The target is an acyl carrier protein from Eubacteriales.

Target sequence: MSQEIEFKNIVAQYSKVKPEEMTGEMRFREDLGFTSLDFMSFLGELEDTFDIELDENEVTKITTLEEALKLLEELQ

Starting binder sequence: SERREKVERFRELLLELIARFAAALGDEEKLKKLTKQVRWFFALTIFEDDPEEVVRAFLSDLLDKVKENFPEHAEEFQRAKDRILAAVFN

A model of the two together, with the target as the first chain:
């Protein structure tokens, strides 16, 4: 399973948007319906799934799916 | 602003509470995760229009995790949470 597909499957746990309908420009809050608590749970699951560490400076810069995916790829 | 000052005061008090539990419990890895969740929460609260409601929801969720992982400290955490909320939002 590609990393991007696995990433979108995690996003889908917090949103009604299906993985196959997700685009990089979609915003977690405005387009995917994340609350702040949803986003924190999502980021924690990303850390565990992809064995990465995110700090507060990195998480505040994430607004869209492509931003999160790009950061995930950079930290691996 | 008054909103930012309240959130920052809450952050300080909550991190102090977490540090006290670290000293008492000796489980550094679980407390690192709790500490990180607190830091992320404060960094991300700028997405919410009503920070008091979001803070209360976060603390309710955190209390649930304390009940699950450190049940013998749940009442102490509950009382500390209530005092912190009173100091910040009242």
């Amino acid at each position: 399973m590609s990393q991007e597909i696995e990433f979108k499957n995690i996003v889908a746990q917090y949103s009604k948007v299906k993985p196959e309908e997700m685009t990089g420009e979609m915003r977690f809050r405005e387009d995917l319906g994340f609350t702040s608590l949803d986003f924190m749970s999502f980021l924690g699951e990303l850390e565990d799934t992809f064995d990465i560490e995110l700090d507060e400076n990195e998480v505040t810069k994430i607004t869209t799916l492509e931003e999160a995916l790009k950061l995930l790829e950079e930290l691996q | 602003s008054e909103r930012r000052e309240k959130v920052e005061r809450f952050r300080e008090l909550l991190l102090e509470l977490i540090a006290r539990f670290a000293a008492a419990l000796g489980d550094e890895e679980k407390l690192k995760k709790l500490t990180k969740q607190v830091r992320w929460f404060f960094a991300l609260t700028i997405f919410e229009d009503d920070p008091e409601e979001v803070v209360r929801a976060f603390l309710s969720d955190l209390l649930d995790k304390v009940k699950e992982n450190f049940p013998e400290h749940a009442e102490e955490f509950q009382r500390a949470k209530d005092r912190i909320l009173a100091a910040v939002f009242n």

All structures here are predicted, and every outcome is computed from their interfaces rather than measured.

## Design 1

How does the starting binder fare with R3L, R39G, T45E and F58K?

It ranks higher and becomes the template, the design that later mutations build on. The new loop residue E45 forms a salt bridge with target R29 and a hydrogen bond with target S36, where threonine had no steady partner. G39 gives up most of its packing on target E56, and K58 loses the phenylalanine's contacts with target L37 and M40. Position 3 stays out of the interface. No single mutation can take the credit.

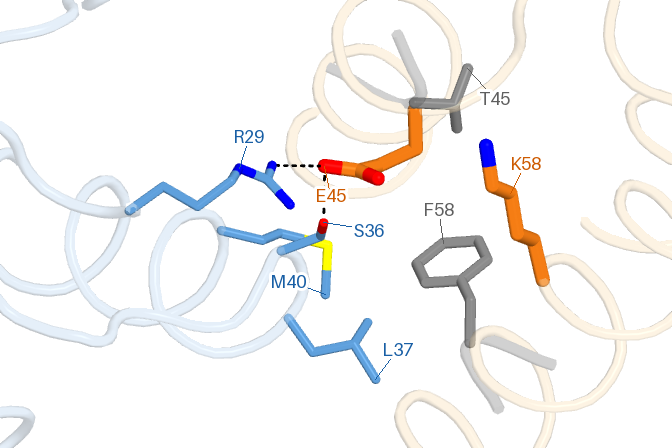
T45E and F58K near target R29, S36, L37 and M40, with old side chains gray, new ones orange and target residues blue. These views use one predicted model apiece and draw its polar contacts as dashes; the text counts only contacts that most of the models share.

## Design 2

What happens with K36V, L44S, E45W and K65L?

The combination is predicted to be severely damaging, and no reliable complex emerges. In the template, K36 and E45 pair with target E47 and R29, L44 rests on target F39, V59 and T60, and K65 contacts target L37 and S41. Removing salt bridges and hydrophobic packing together may be too much.

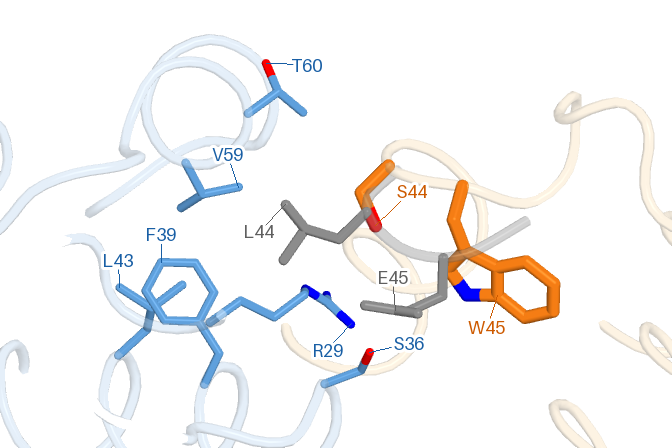
E45W and L44S laid onto the earlier design's pose, near target R29, S36, F39 and V59.

## Design 3

What does L44I do on its own?

It is predicted to be tolerated, ranking about level, so the template keeps leucine. Isoleucine meets the same target residues, F39, V59 and T60, suggesting that this patch accepts either shape of a medium-sized aliphatic side chain.

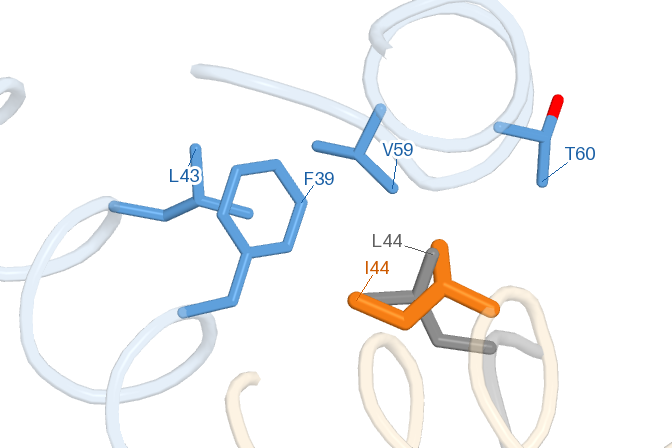
L44I beside target F39, L43, V59 and T60.

## Design 4

How do L44Y and K67L compare with the template?

They rank lower, with an uncertain binding pose. K67 had no steady target contact, so suspicion falls on tyrosine, which may be too bulky or polar for leucine's place against target F39 and V59.

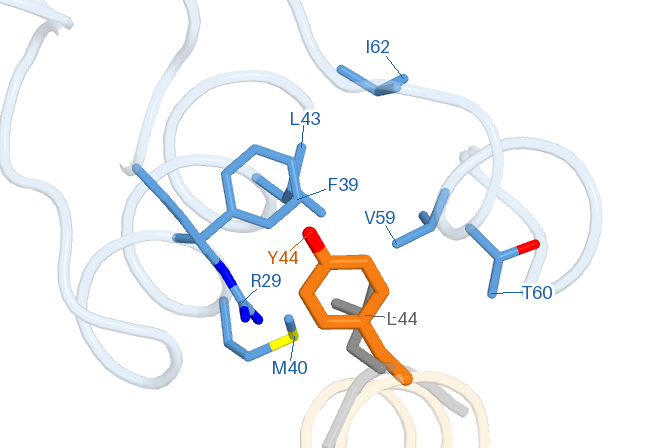
L44Y among target F39, M40, L43, V59 and T60.

## Design 5

What follows from R11K and K33F?

The pair is computed to be unfavorable, and the binder cannot be placed with confidence. The template's R11 and K33 form salt bridges with target E56 and D48, respectively. Lysine keeps the charge at position 11, but phenylalanine cannot pair with an acid, a plausible source of the setback.

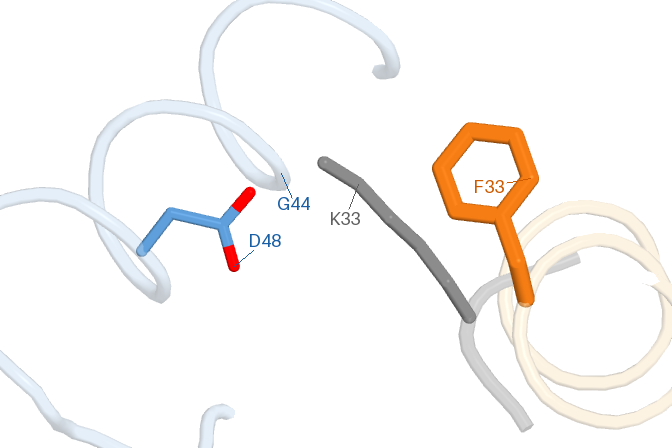
K33F near target G44 and D48.

## Design 6

Where does E45F rank?

It ranks far higher and becomes the template. Phenylalanine gives up the glutamate's bonds to target R29 and S36 and only grazes S36, so its own contacts do not explain the gain. Other binder residues may benefit: the L44 backbone now hydrogen-bonds to target R29, F41 packs against target S36, and K36 bonds to the backbone of target L54.

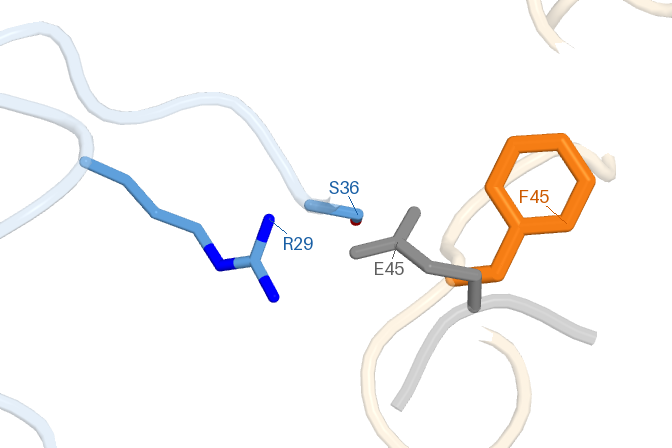
E45F near target R29 and S36.

## Design 7

What is the effect of W40L, A43P, L44G and K65L?

The set is computed to be strongly unfavorable, leaving no dependable pose. W40 had covered target L43, G44, E47, L54, E56 and V59, while L44 lay against target F39 and V59. Shrinking both probably hollows out the interface, and proline and glycine may also unsettle the binder's second helix.

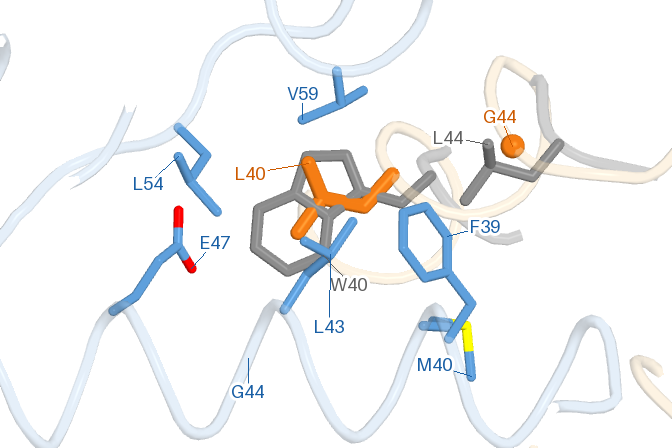
W40L and L44G near target F39, L43, E47, L54 and V59.

## Design 8

How does the single mutation G39S fare?

It is predicted to be highly damaging. Serine adds a hydrogen bond to target E56, which glycine hardly reached, but the binder's L44 loses its backbone hydrogen bonds to target R29 and S36. Even a small side chain here may shift how the helix sits, costing more than the new bond returns.

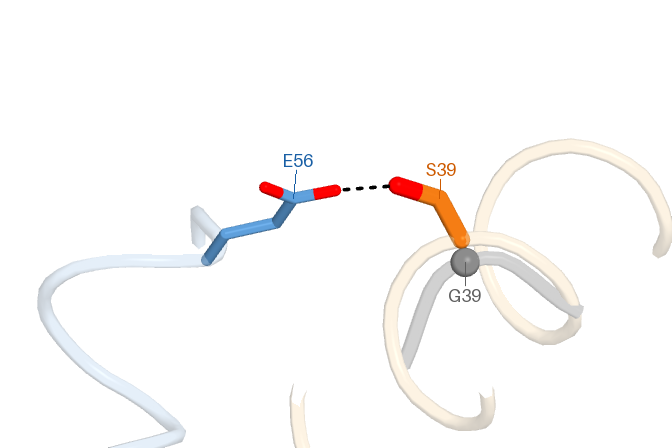
G39S beside target E56.

## Design 9

What do R11E and L44N do together?

They rank far lower. N44 retains the backbone bond to target S36 and packing on F39, but loses target R29 and V59. A polar amide probably suits this hydrophobic patch poorly. E11 also puts a negative charge where arginine brushed the acidic target E56, so the blame may be shared.

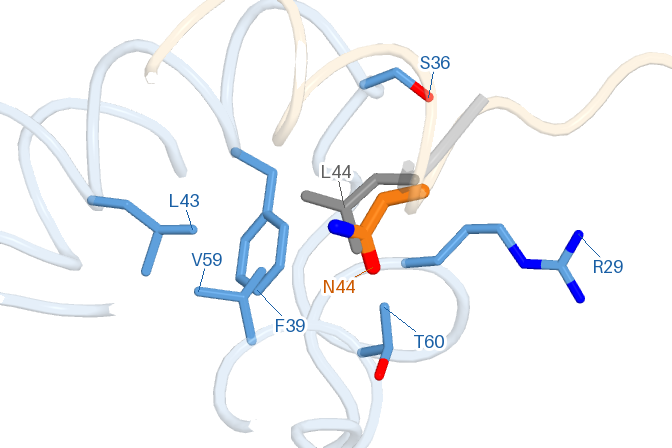
L44N near target R29, S36, F39 and V59.

## Design 10

How does a design with R11K, Q37L, L44M and D61E compare?

It ranks lower. Methionine packs more widely, on target F39, M40, V59 and T60, yet the backbone bonds from position 44 disappear. L37 still meets target M40 but cannot make glutamine's hydrogen bond to its backbone. Positions 11 and 61 have little contact before or after. The lost hydrogen bonds may outweigh the extra packing.

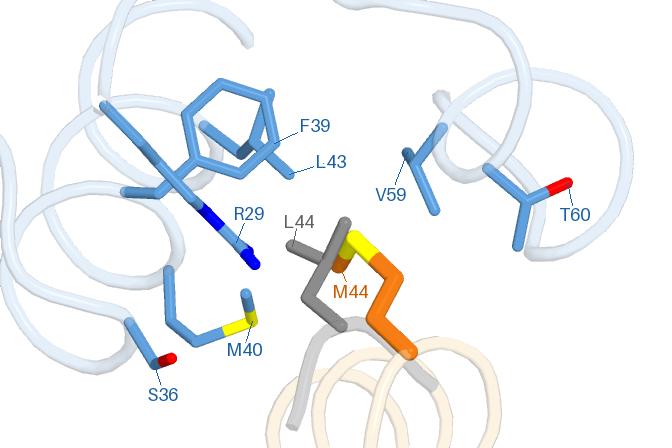
L44M among target R29, S36, F39, M40, V59 and T60.

## Design 11

What comes of W40F with D49G?

The pair is predicted to be advantageous and is carried into the template. F40 keeps tryptophan's contacts with target L43, E47, L54, E56 and V59, trading G44 for D55. The smaller ring may fit more snugly, though G49, which has no steady target contact, could contribute by changing the binder's loop.

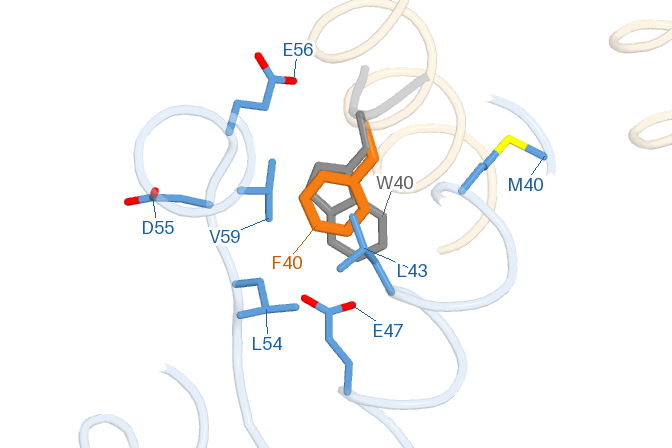
W40F among target L43, E47, L54, D55, E56 and V59.

## Design 12

What happens with L14A and E72D?

Both together are predicted to be tolerated, and the template stays as it is. Neither position makes steady contact with the target before or after, consistent with the nearly unchanged ranking.

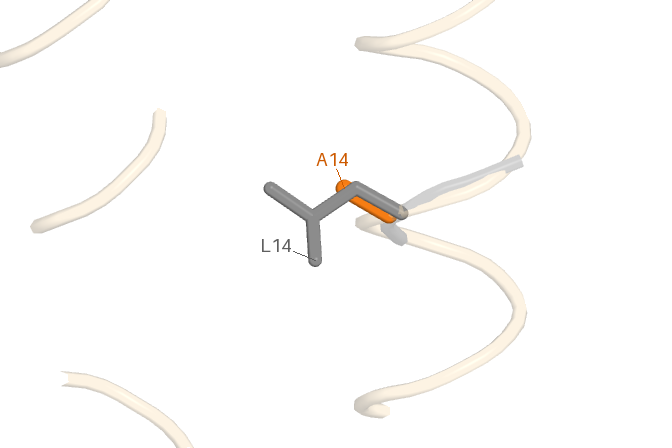
L14A, with no target residue close enough to be drawn.

## Design 13

Where do L31G and F45E rank?

They rank far lower. E45 regains its bonds to target R29 and S36, while the binder loses the L44 backbone bond to R29 and the Q37 bond to target M40. Position 31 has no steady target contact, but glycine there could weaken the helix that carries most of the interface.

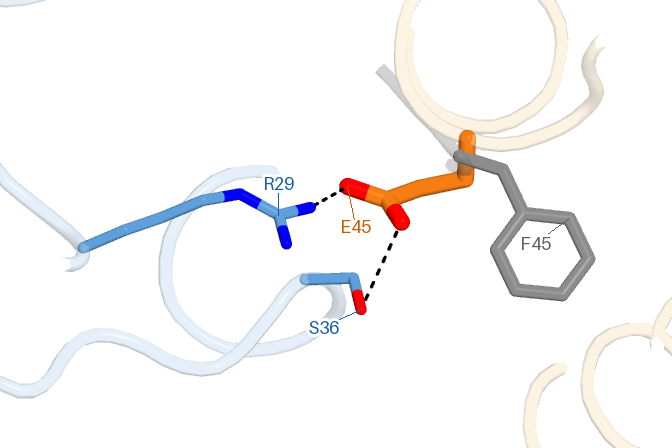
F45E near target R29 and S36.

## Design 14

What does F45E do alone?

It is computed to be roughly neutral, and F45 stays. Glutamate hydrogen-bonds to target S36, this time without a salt bridge to R29. This points to L31G, alone or in combination, as the problem in design 13. Phenylalanine's large advantage in design 6 apparently depends on context, since the template has since acquired W40F and D49G.

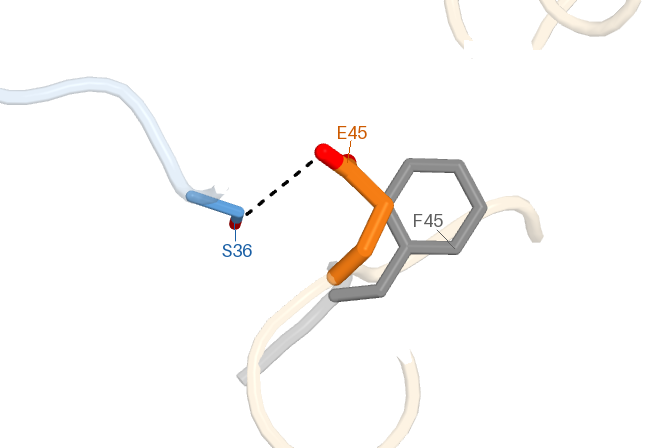
F45E beside target S36.

## Design 15

How does F45L fare?

It is computed to be unfavorable. Leucine loses phenylalanine's light touch on target S36, and hydrogen bonds vanish elsewhere: from the L44 backbone to target R29 and S36, and from Q37 to target M40. Position 45 seems to act through the placement of its neighbors, and hydrophobicity alone is not enough.

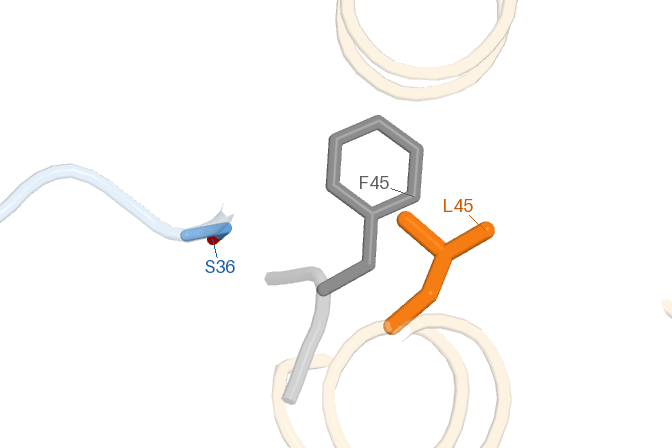
F45L near target S36.

## Design 16

What results from R11A, F41E, F45S and I46L?

The design ranks much lower and yields no trustworthy pose. F41 had packed on target S36, L37 and M40, whereas the other three positions only skimmed the target. A charge against that largely hydrophobic surface is the likeliest cause, although F41E is not tested alone.

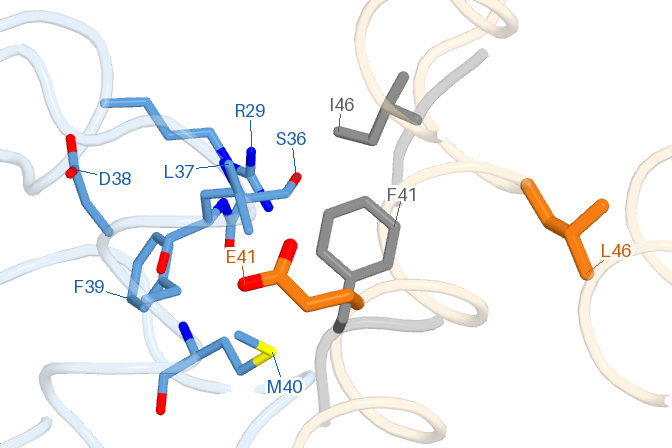
F41E and I46L laid onto the earlier design's pose, near target S36, L37, F39 and M40.

## Design 17

What is the effect of H73R?

It is predicted to be tolerated, with no real change in rank, and is not kept. Neither side chain at this loop position steadily contacts the target, so the added positive charge finds no partner.

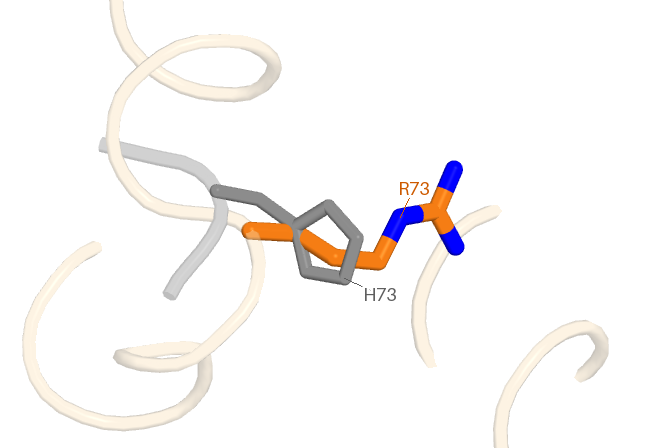
H73R, with no target residue near enough to be drawn.

## What the predictions favor

The best binder is design 11, which ranks far higher than the start and has a confidently predicted interface. It carries R3L, R39G, W40F, T45F, D49G and F58K.

Final sequence: SELREKVERFRELLLELIARFAAALGDEEKLKKLTKQVGFFFALFIFEGDPEEVVRAKLSDLLDKVKENFPEHAEEFQRAKDRILAAVFN

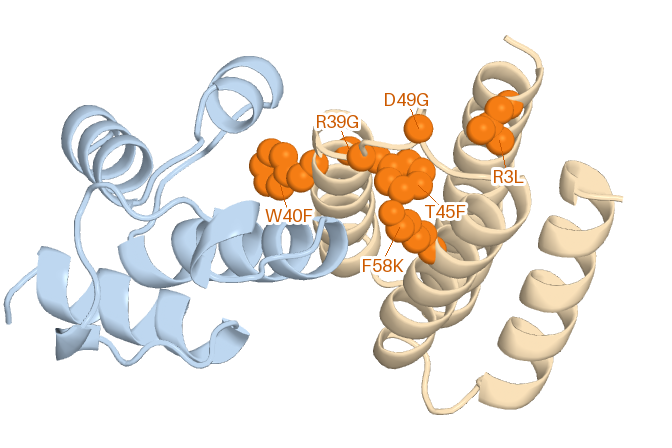
The final complex, with the target pale blue, the binder pale orange and side chains that differ from the start as orange spheres.

The predictions favor a hydrophobic center on the binder's second helix. Position 40 suits an aromatic ring against target L43, L54 and V59. F41 covers target L37 and M40, assisted by L62 and K65 from the third helix. Position 44 suits leucine or isoleucine beside target F39, and the best designs hold its backbone within hydrogen-bonding reach of target R29 and S36.

Around that center, the favored design pairs K33 and K36 with target D48 and E47, and bonds Q37 to the backbone of target M40. Glycine is preferred over serine at position 39. Position 45 takes phenylalanine or, in the final background, glutamate, while leucine ranks lower.

Changes to avoid, inferred from designs with several mutations, include polar or tiny side chains at 44, a charge at 41, removal of the lysines facing the target's acids, and glycine at 31. An added contact is no guarantee of a better prediction when it displaces existing hydrogen bonds.